Designing a minibinder for LYR motif containing 4

The site on LYR motif containing 4 from Hippocampus poses a problem of mixed chemistry. Its largely helical surface sets aromatic and aliphatic side chains among arginines and glutamines, so a binder has to cover greasy patches while accommodating the polar groups beside them. All structures here are computed, and every verdict on binding comes from a prediction for the interface rather than a measurement.

Target sequence: MMAAPSRAQVISLYKMLLRESYNFPSYNYRTYAVRRVRDAFRVNKDVADPNTVERLVLEGRQSLALIQRQVVVGSMFQAQKTAVE

Starting minibinder, 93 residues: SIAIENMTPEEREIRKRILRAILRFVKANLAELIAKLAKVKKQLEEAGGGDEGSEEAKDKKEFIAWLEDQIKQSKEFIELLEKELEMLEALDQ

The predicted pose of the binder on its target:
Amino acid sequence: MMAAPSRAQVISLYKMLLRESYNFPSYNYRTYAVRRVRDAFRVNKDVADPNTVERLVLEGRQSLALIQRQVVVGSMFQAQKTAVE
Amino acid sequence: SIAIENMTPEEREIRKRILRAILRFVKANLAELIAKLAKVKKQLEEAGGGDEGSEEAKDKKEFIAWLEDQIKQSKEFIELLEKELEMLEALDQ
Repeated sequence: MMAAPSRAQVISLYKMLLRESYNFPSYNYRTYAVRRVRDAFRVNKDVADPNTVERLVLEGRQSLALIQRQVVVGSMFQAQKTAVE
Repeated sequence: SIAIENMTPEEREIRKRILRAILRFVKANLAELIAKLAKVKKQLEEAGGGDEGSEEAKDKKEFIAWLEDQIKQSKEFIELLEKELEMLEALDQ
């Protein structure tokens, strides 16, 4: 098992995930993806706790992956509706 | 709405394969959405006694609404795909 990430590594991952979120093609999904990344890194009273920060990073990554897949599903759904009409 | 009538048997078979692959993908994602929705609802309920107005609670409620909308859209998409697949299968009988 790897050691817990440093604060600098967590901030770097946050910035990378935020950058990926801004590249989403749809405004609604992009706005929501950016919010989810910020919220996964929001700090309550436990800002110095590396285990809490690591958990929030993992949850952020999982939420981004789910949103990314739903962007693909939505694109396919829109294309299917247009082809039928 | 007329393209399906003009397909050759080979084109219909290719389209059916594509539809089945899309259906598998969307159904698997739908299962993930449903599981995630249940998890986030539980997290919100566990936090609900003292923190309902917090930014964290607001974020969870927004995510729940988004998940519910995605589930609804995914179910509509599956229905549309299944109707097309059923139509193609009927043409090949």

The binder faces the site with its second and third helices. Each mutant is built on and compared with the reference, the best design so far. Edits are always to the binder, and target residues are identified as such.

1. The first mutant combines N29->S, L33->H and D59->K. On helix 2, N29 hydrogen-bonds to target R69 and Q70, and L33 packs against target L66 and Q70. On helix 3, D59 sits near the like-charged target D39. The mutant is expected to be a much weaker binder, and no reliable pose emerges. Polar histidine may suit the leucine contact poorly, but the three effects cannot be separated.

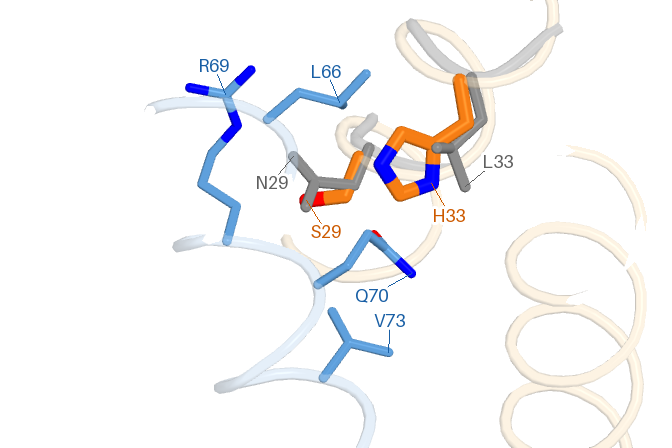
N29->S and L33->H laid onto the earlier pose near target L66, R69, Q70 and V73, with old side chains gray, new ones orange and target residues blue. Here and below, any dashes link polar atoms that lie close in one sampled model; the text counts only contacts that most of the models share.

2. W66->D replaces a helix 3 tryptophan that rests against target Y32, I67 and Q70. This edit alone is predicted to diminish binding sharply, leaving the binder's placement uncertain. A small, charged aspartate probably cannot cover the surface that the broad indole ring buries.

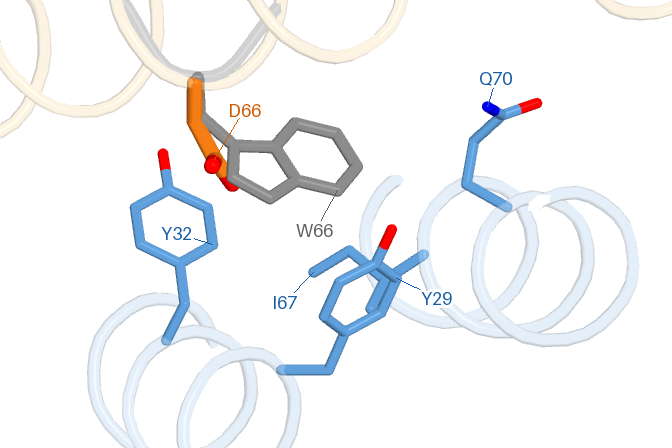
W66->D laid onto the earlier pose, with target Y29, Y32, I67 and Q70.

3. F63->Y adds a hydroxyl to a helix 3 ring lying against target Y32 and R36. Predicted binding is about the same, and the edit is not kept. The tyrosine only grazes target R36 and S63, suggesting that close packing here is dispensable.

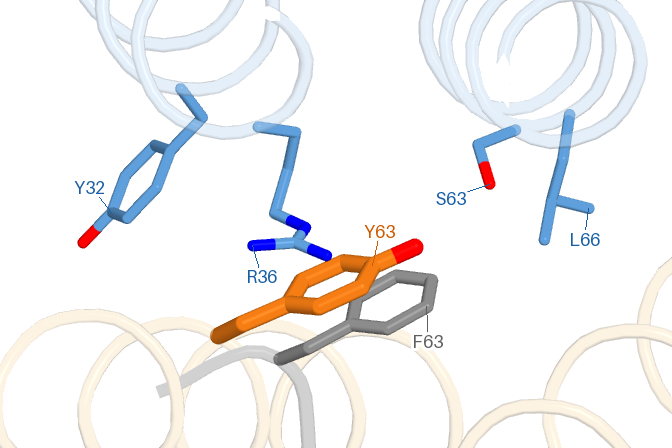
F63->Y with target Y32, R36, S63 and L66.

4. N29->Q, F63->E and W66->D lengthen the amide that bonds to target R69 and Q70 and put acids in place of two rings touching target Y32. The mutant comes out far behind in the prediction, without a dependable pose. W66->D does comparable damage alone, so little can be learned about the other two edits.

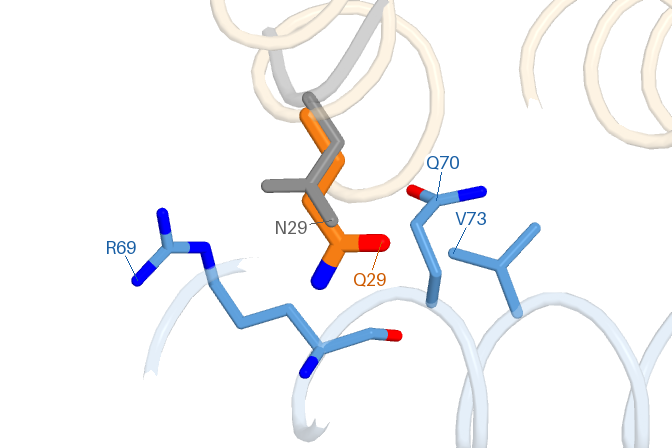
N29->Q laid onto the earlier pose, with target R69, Q70 and V73.

5. R15->W changes a helix 2 arginine that hydrogen-bonds to target Q80. The result is a poorer predicted binder. Tryptophan finds no lasting contact, binder N29 loses its bond to target Q70, and binder L81 leaves target Q80. The cost may come from this wider disturbance more than from the arginine's own bond.

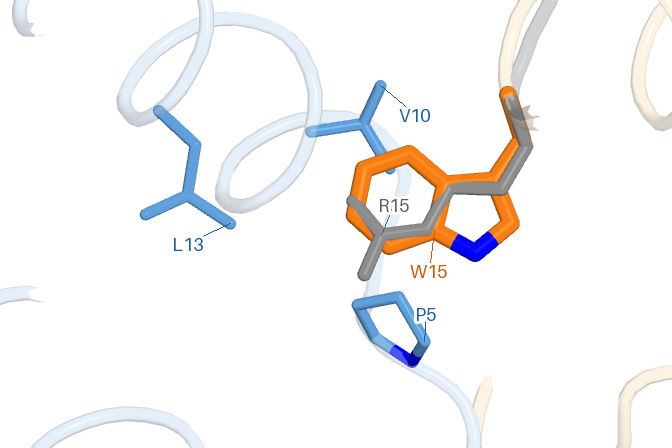
R15->W with the old binder laid onto the new pose, showing target P5, V10 and L13.

6. S1->D alters the binder's first residue, in a loop that brushes target A83, V84 and E85. The prediction hardly moves, and the reference stays. Aspartate makes no persistent contact, so this terminus appears peripheral.

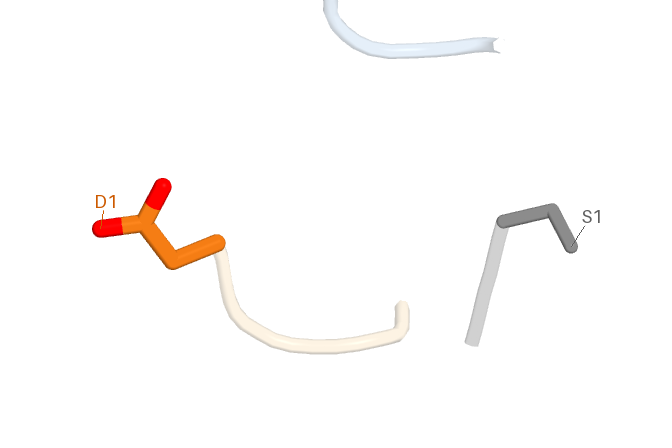
S1->D with the old binder laid onto the new pose and no target residue near enough to draw.

7. I22->F, L33->E and F77->L arrive together. I22 on helix 2 touches target M76, L33 touches target L66 and Q70, and F77 on helix 3 lies against target V73, M76, F77 and Q80. This is a far poorer predicted binder, with no trustworthy pose. Burying a charge at 33 or crowding position 22 could be responsible, though neither is isolated.

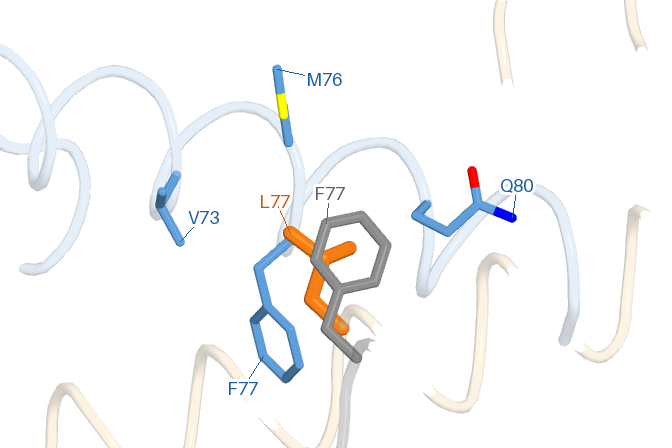
F77->L with target V73, M76, F77 and Q80.

8. K36->H swaps a helix 2 lysine that leans on target L66. The mutant comes out level in the prediction and is set aside. Histidine keeps the contact, which suggests that modest packing matters more here than a full positive charge.

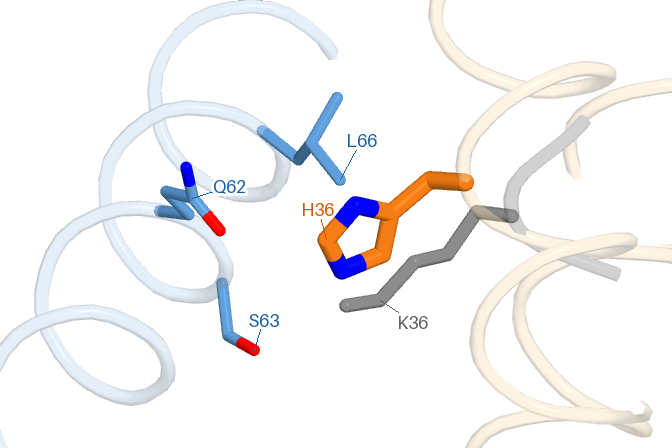
K36->H with target Q62, S63 and L66.

9. E62->D shortens the helix 3 acid that forms a salt bridge with target R35. Expected binding is essentially unchanged, so E62 remains. Aspartate preserves the bridge and also touches target Y32; either length of acid seems able to reach the arginine.

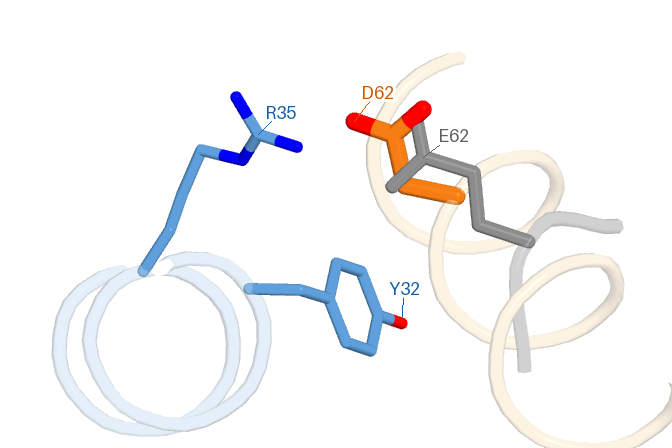
E62->D with target Y32 and R35.

10. This mutant carries N29->T, D69->S and Q70->F. N29 bonds to target R69 and Q70. On helix 3, D69 has no stable contact, and binder Q70 hydrogen-bonds to target Y29 and Q70. The combination is predicted to boost binding and becomes the reference. T29 packs against target R69, S69 hydrogen-bonds to and packs against target Y29, and F70 meets target F24, Y29 and Q70. Binder W66 gains target F24 and A33, while binder V26, K36 and F63 each lose a contact. Fuller coverage of the target's aromatic patch is a plausible cause, but no single edit can take the credit.

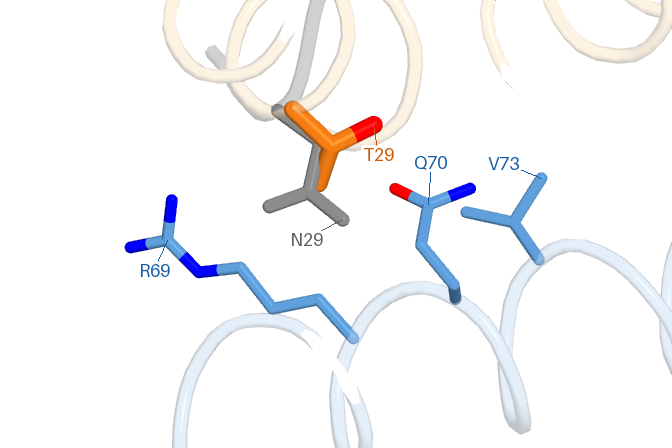
N29->T with target R69, Q70 and V73.

11. F25->L trims a helix 2 ring that spans target V72, V73 and M76. The mutant comes out behind in the prediction. Leucine only skims target M76, and although binder V26 regains target V73 and binder D59 pairs with target R36, these do not compensate. This hydrophobic stretch probably needs the ring's reach.

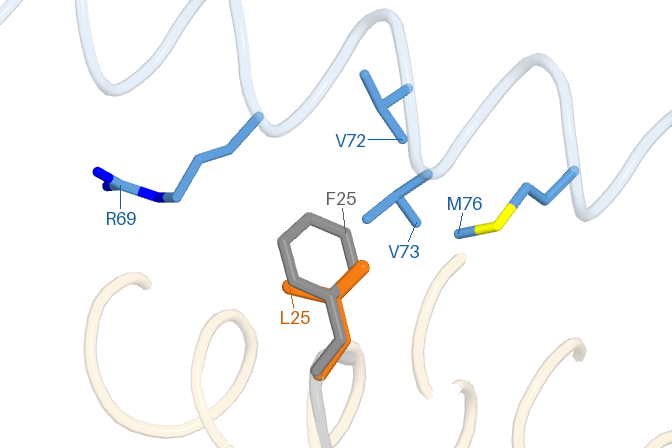
F25->L with target R69, V72, V73 and M76.

12. F77->L is now tried alone, where the ring touches target M76, F77 and Q80. The mutant is expected to be a stronger binder and takes over as the reference. Leucine keeps all three partners, and binder F25, V26 and F63 gain packing against target R69, V73 and Y32, respectively. Some contacts disappear, including the bond from binder R15 to target Q80. The smaller side chain may let the helices settle more closely elsewhere.

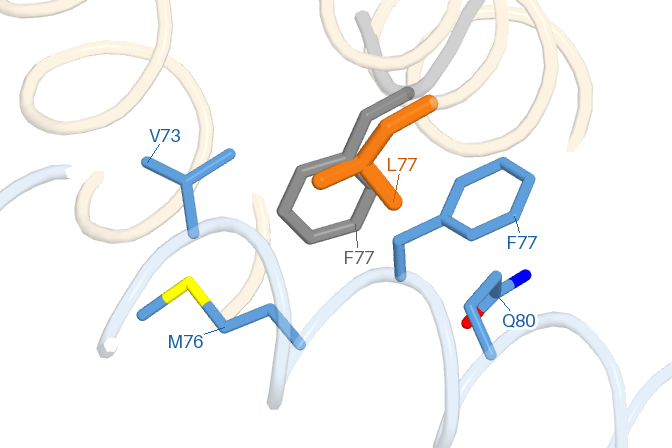
F77->L with target V73, M76, F77 and Q80.

13. F70->L replaces the ring that contacts target F24, Y29, Q70 and V73. The prediction is a near tie, and F70 is retained. Leucine holds only target Y29 and Q70. Binder F25, V26 and T29 lose target V73, while binder E84 gains a hydrogen bond to target Q80. A nonpolar side chain apparently suffices at 70 without being aromatic.

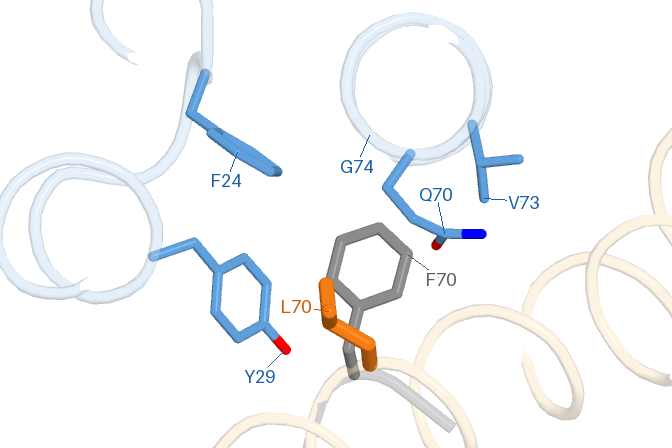
F70->L with target F24, Y29, Q70, V73 and G74.

14. W66->R, F70->E and L77->A change three hydrophobic residues on helix 3. W66 packs against target F24, Y29, Y32 and Q70 and hydrogen-bonds to the backbone of target Y29. F70 shares much of that patch, and L77 touches target M76, F77 and Q80. The edits are predicted to diminish binding greatly, and the model cannot settle on a pose. Two charges and a truncation likely remove too much nonpolar surface, though their shares are unknown.

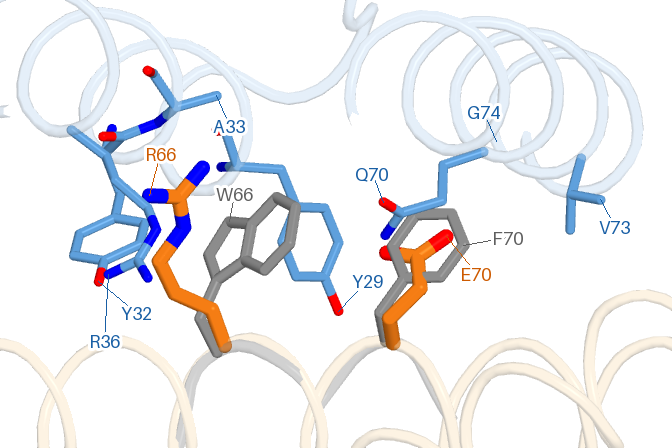
F70->E and W66->R laid onto the earlier pose, with target Y29, Y32, A33, R36, Q70, V73 and G74.

15. E32->Q neutralizes a helix 2 glutamate that touches target L66 and forms a salt bridge with target R69. The mutant comes out ahead in the prediction and is the new reference. Glutamine has only faint contact with either residue, but target R69 now hydrogen-bonds to binder T29 and the backbone of binder F25. Releasing the arginine from its salt bridge may free it for these partners.

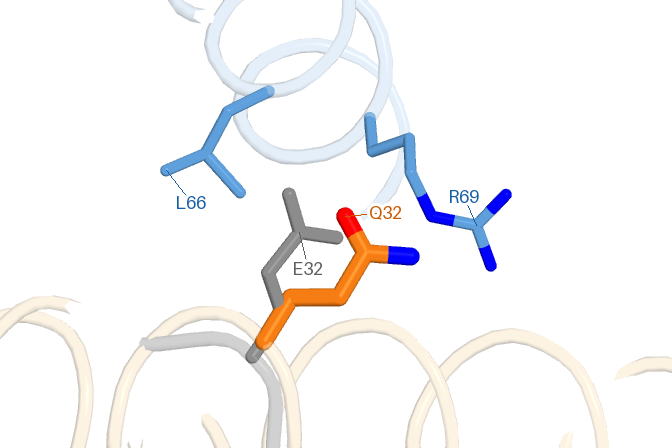
E32->Q with target L66 and R69.

16. E62->K reverses the charge of the residue that pairs with target R35 and touches target Y32. The mutant is expected to be a weaker binder. Lysine keeps the tyrosine contact but loses the salt bridge. Since aspartate is tolerated here, the negative charge seems to be what counts.

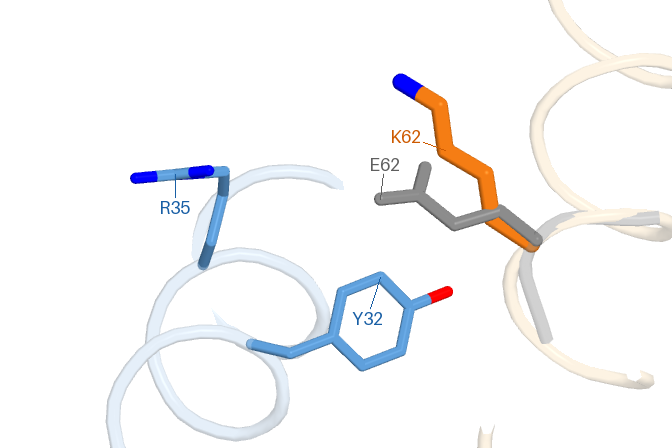
E62->K with target Y32 and R35.

17. F63->Y returns on the current reference, where F63 packs against target Y32 and R36 and makes a backbone hydrogen bond to target Y32. Predicted binding holds steady, and the edit is dropped. Tyrosine reproduces those contacts, so its hydroxyl appears to add nothing.

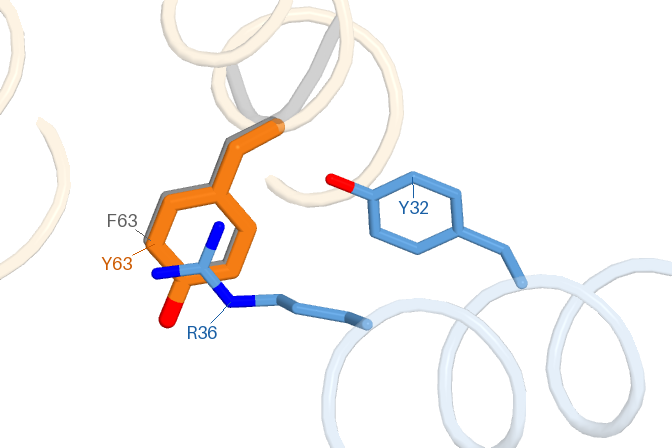
F63->Y with target Y32 and R36.

18. T29->N, Q32->H and L77->F restore two starting residues and introduce a histidine. T29 bonds to target R69 and touches target V73, Q32 lightly contacts target L66 and R69, and L77 meets target M76, F77 and Q80. The outcome is a poorer predicted binder, and the reference stands. N29 bonds to target Q70, H32 bonds to target R69, and F77 keeps leucine's partners. Binder R15, F25 and W66 regain contacts, but binder V26 and K36 lose packing, and the backbone of binder F25 loses target R69. Undoing the favorable edit at 77 probably contributes, though the other two may as well.

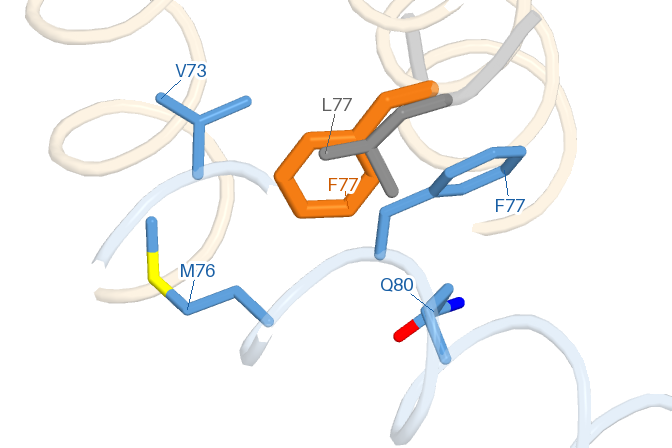
L77->F with target V73, M76, F77 and Q80.

The best design is mutant 15, which carries N29->T, E32->Q, D69->S, Q70->F and F77->L. It is a far better predicted binder than the start, and its interface is modelled with confidence.

Final sequence: SIAIENMTPEEREIRKRILRAILRFVKATLAQLIAKLAKVKKQLEEAGGGDEGSEEAKDKKEFIAWLESFIKQSKELIELLEKELEMLEALDQ

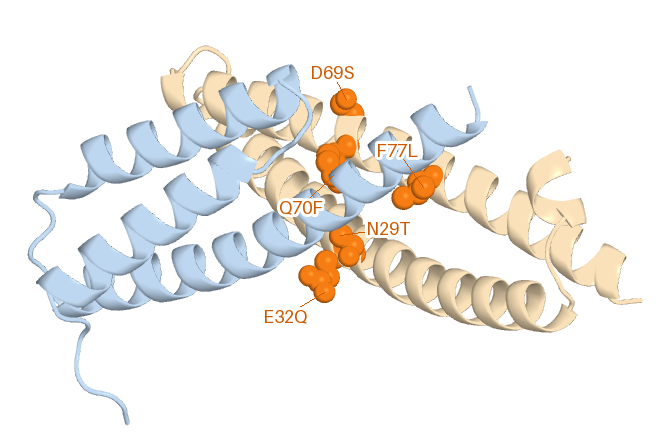
The final complex, with the target pale blue, the binder pale orange and the side chains that differ from the start as orange spheres.

For this target, the predictions favor nonpolar packing along two helices, edged by a few polar contacts. On binder helix 3, W66 covers the patch around target F24, Y29 and Y32, beside phenylalanine or leucine at 70 and either aromatic tried at 63. Leucine is preferred to phenylalanine at 77, against target M76, F77 and Q80, and position 62 wants an acid for target R35. S69 bonds to target Y29, although its value is never isolated.

On binder helix 2, F25 needs its ring over target V72 and V73, flanked by nonpolar I22, V26 and L33. Near target R69, the favored arrangement is threonine at 29 with glutamine rather than glutamate at 32. Positions 1 and 36 tolerate the edits tried. The predictions argue against charge at 66, lysine at 62, leucine at 25 and tryptophan at 15. Polar or charged residues at 33 are also suspect, though they appear only alongside other edits.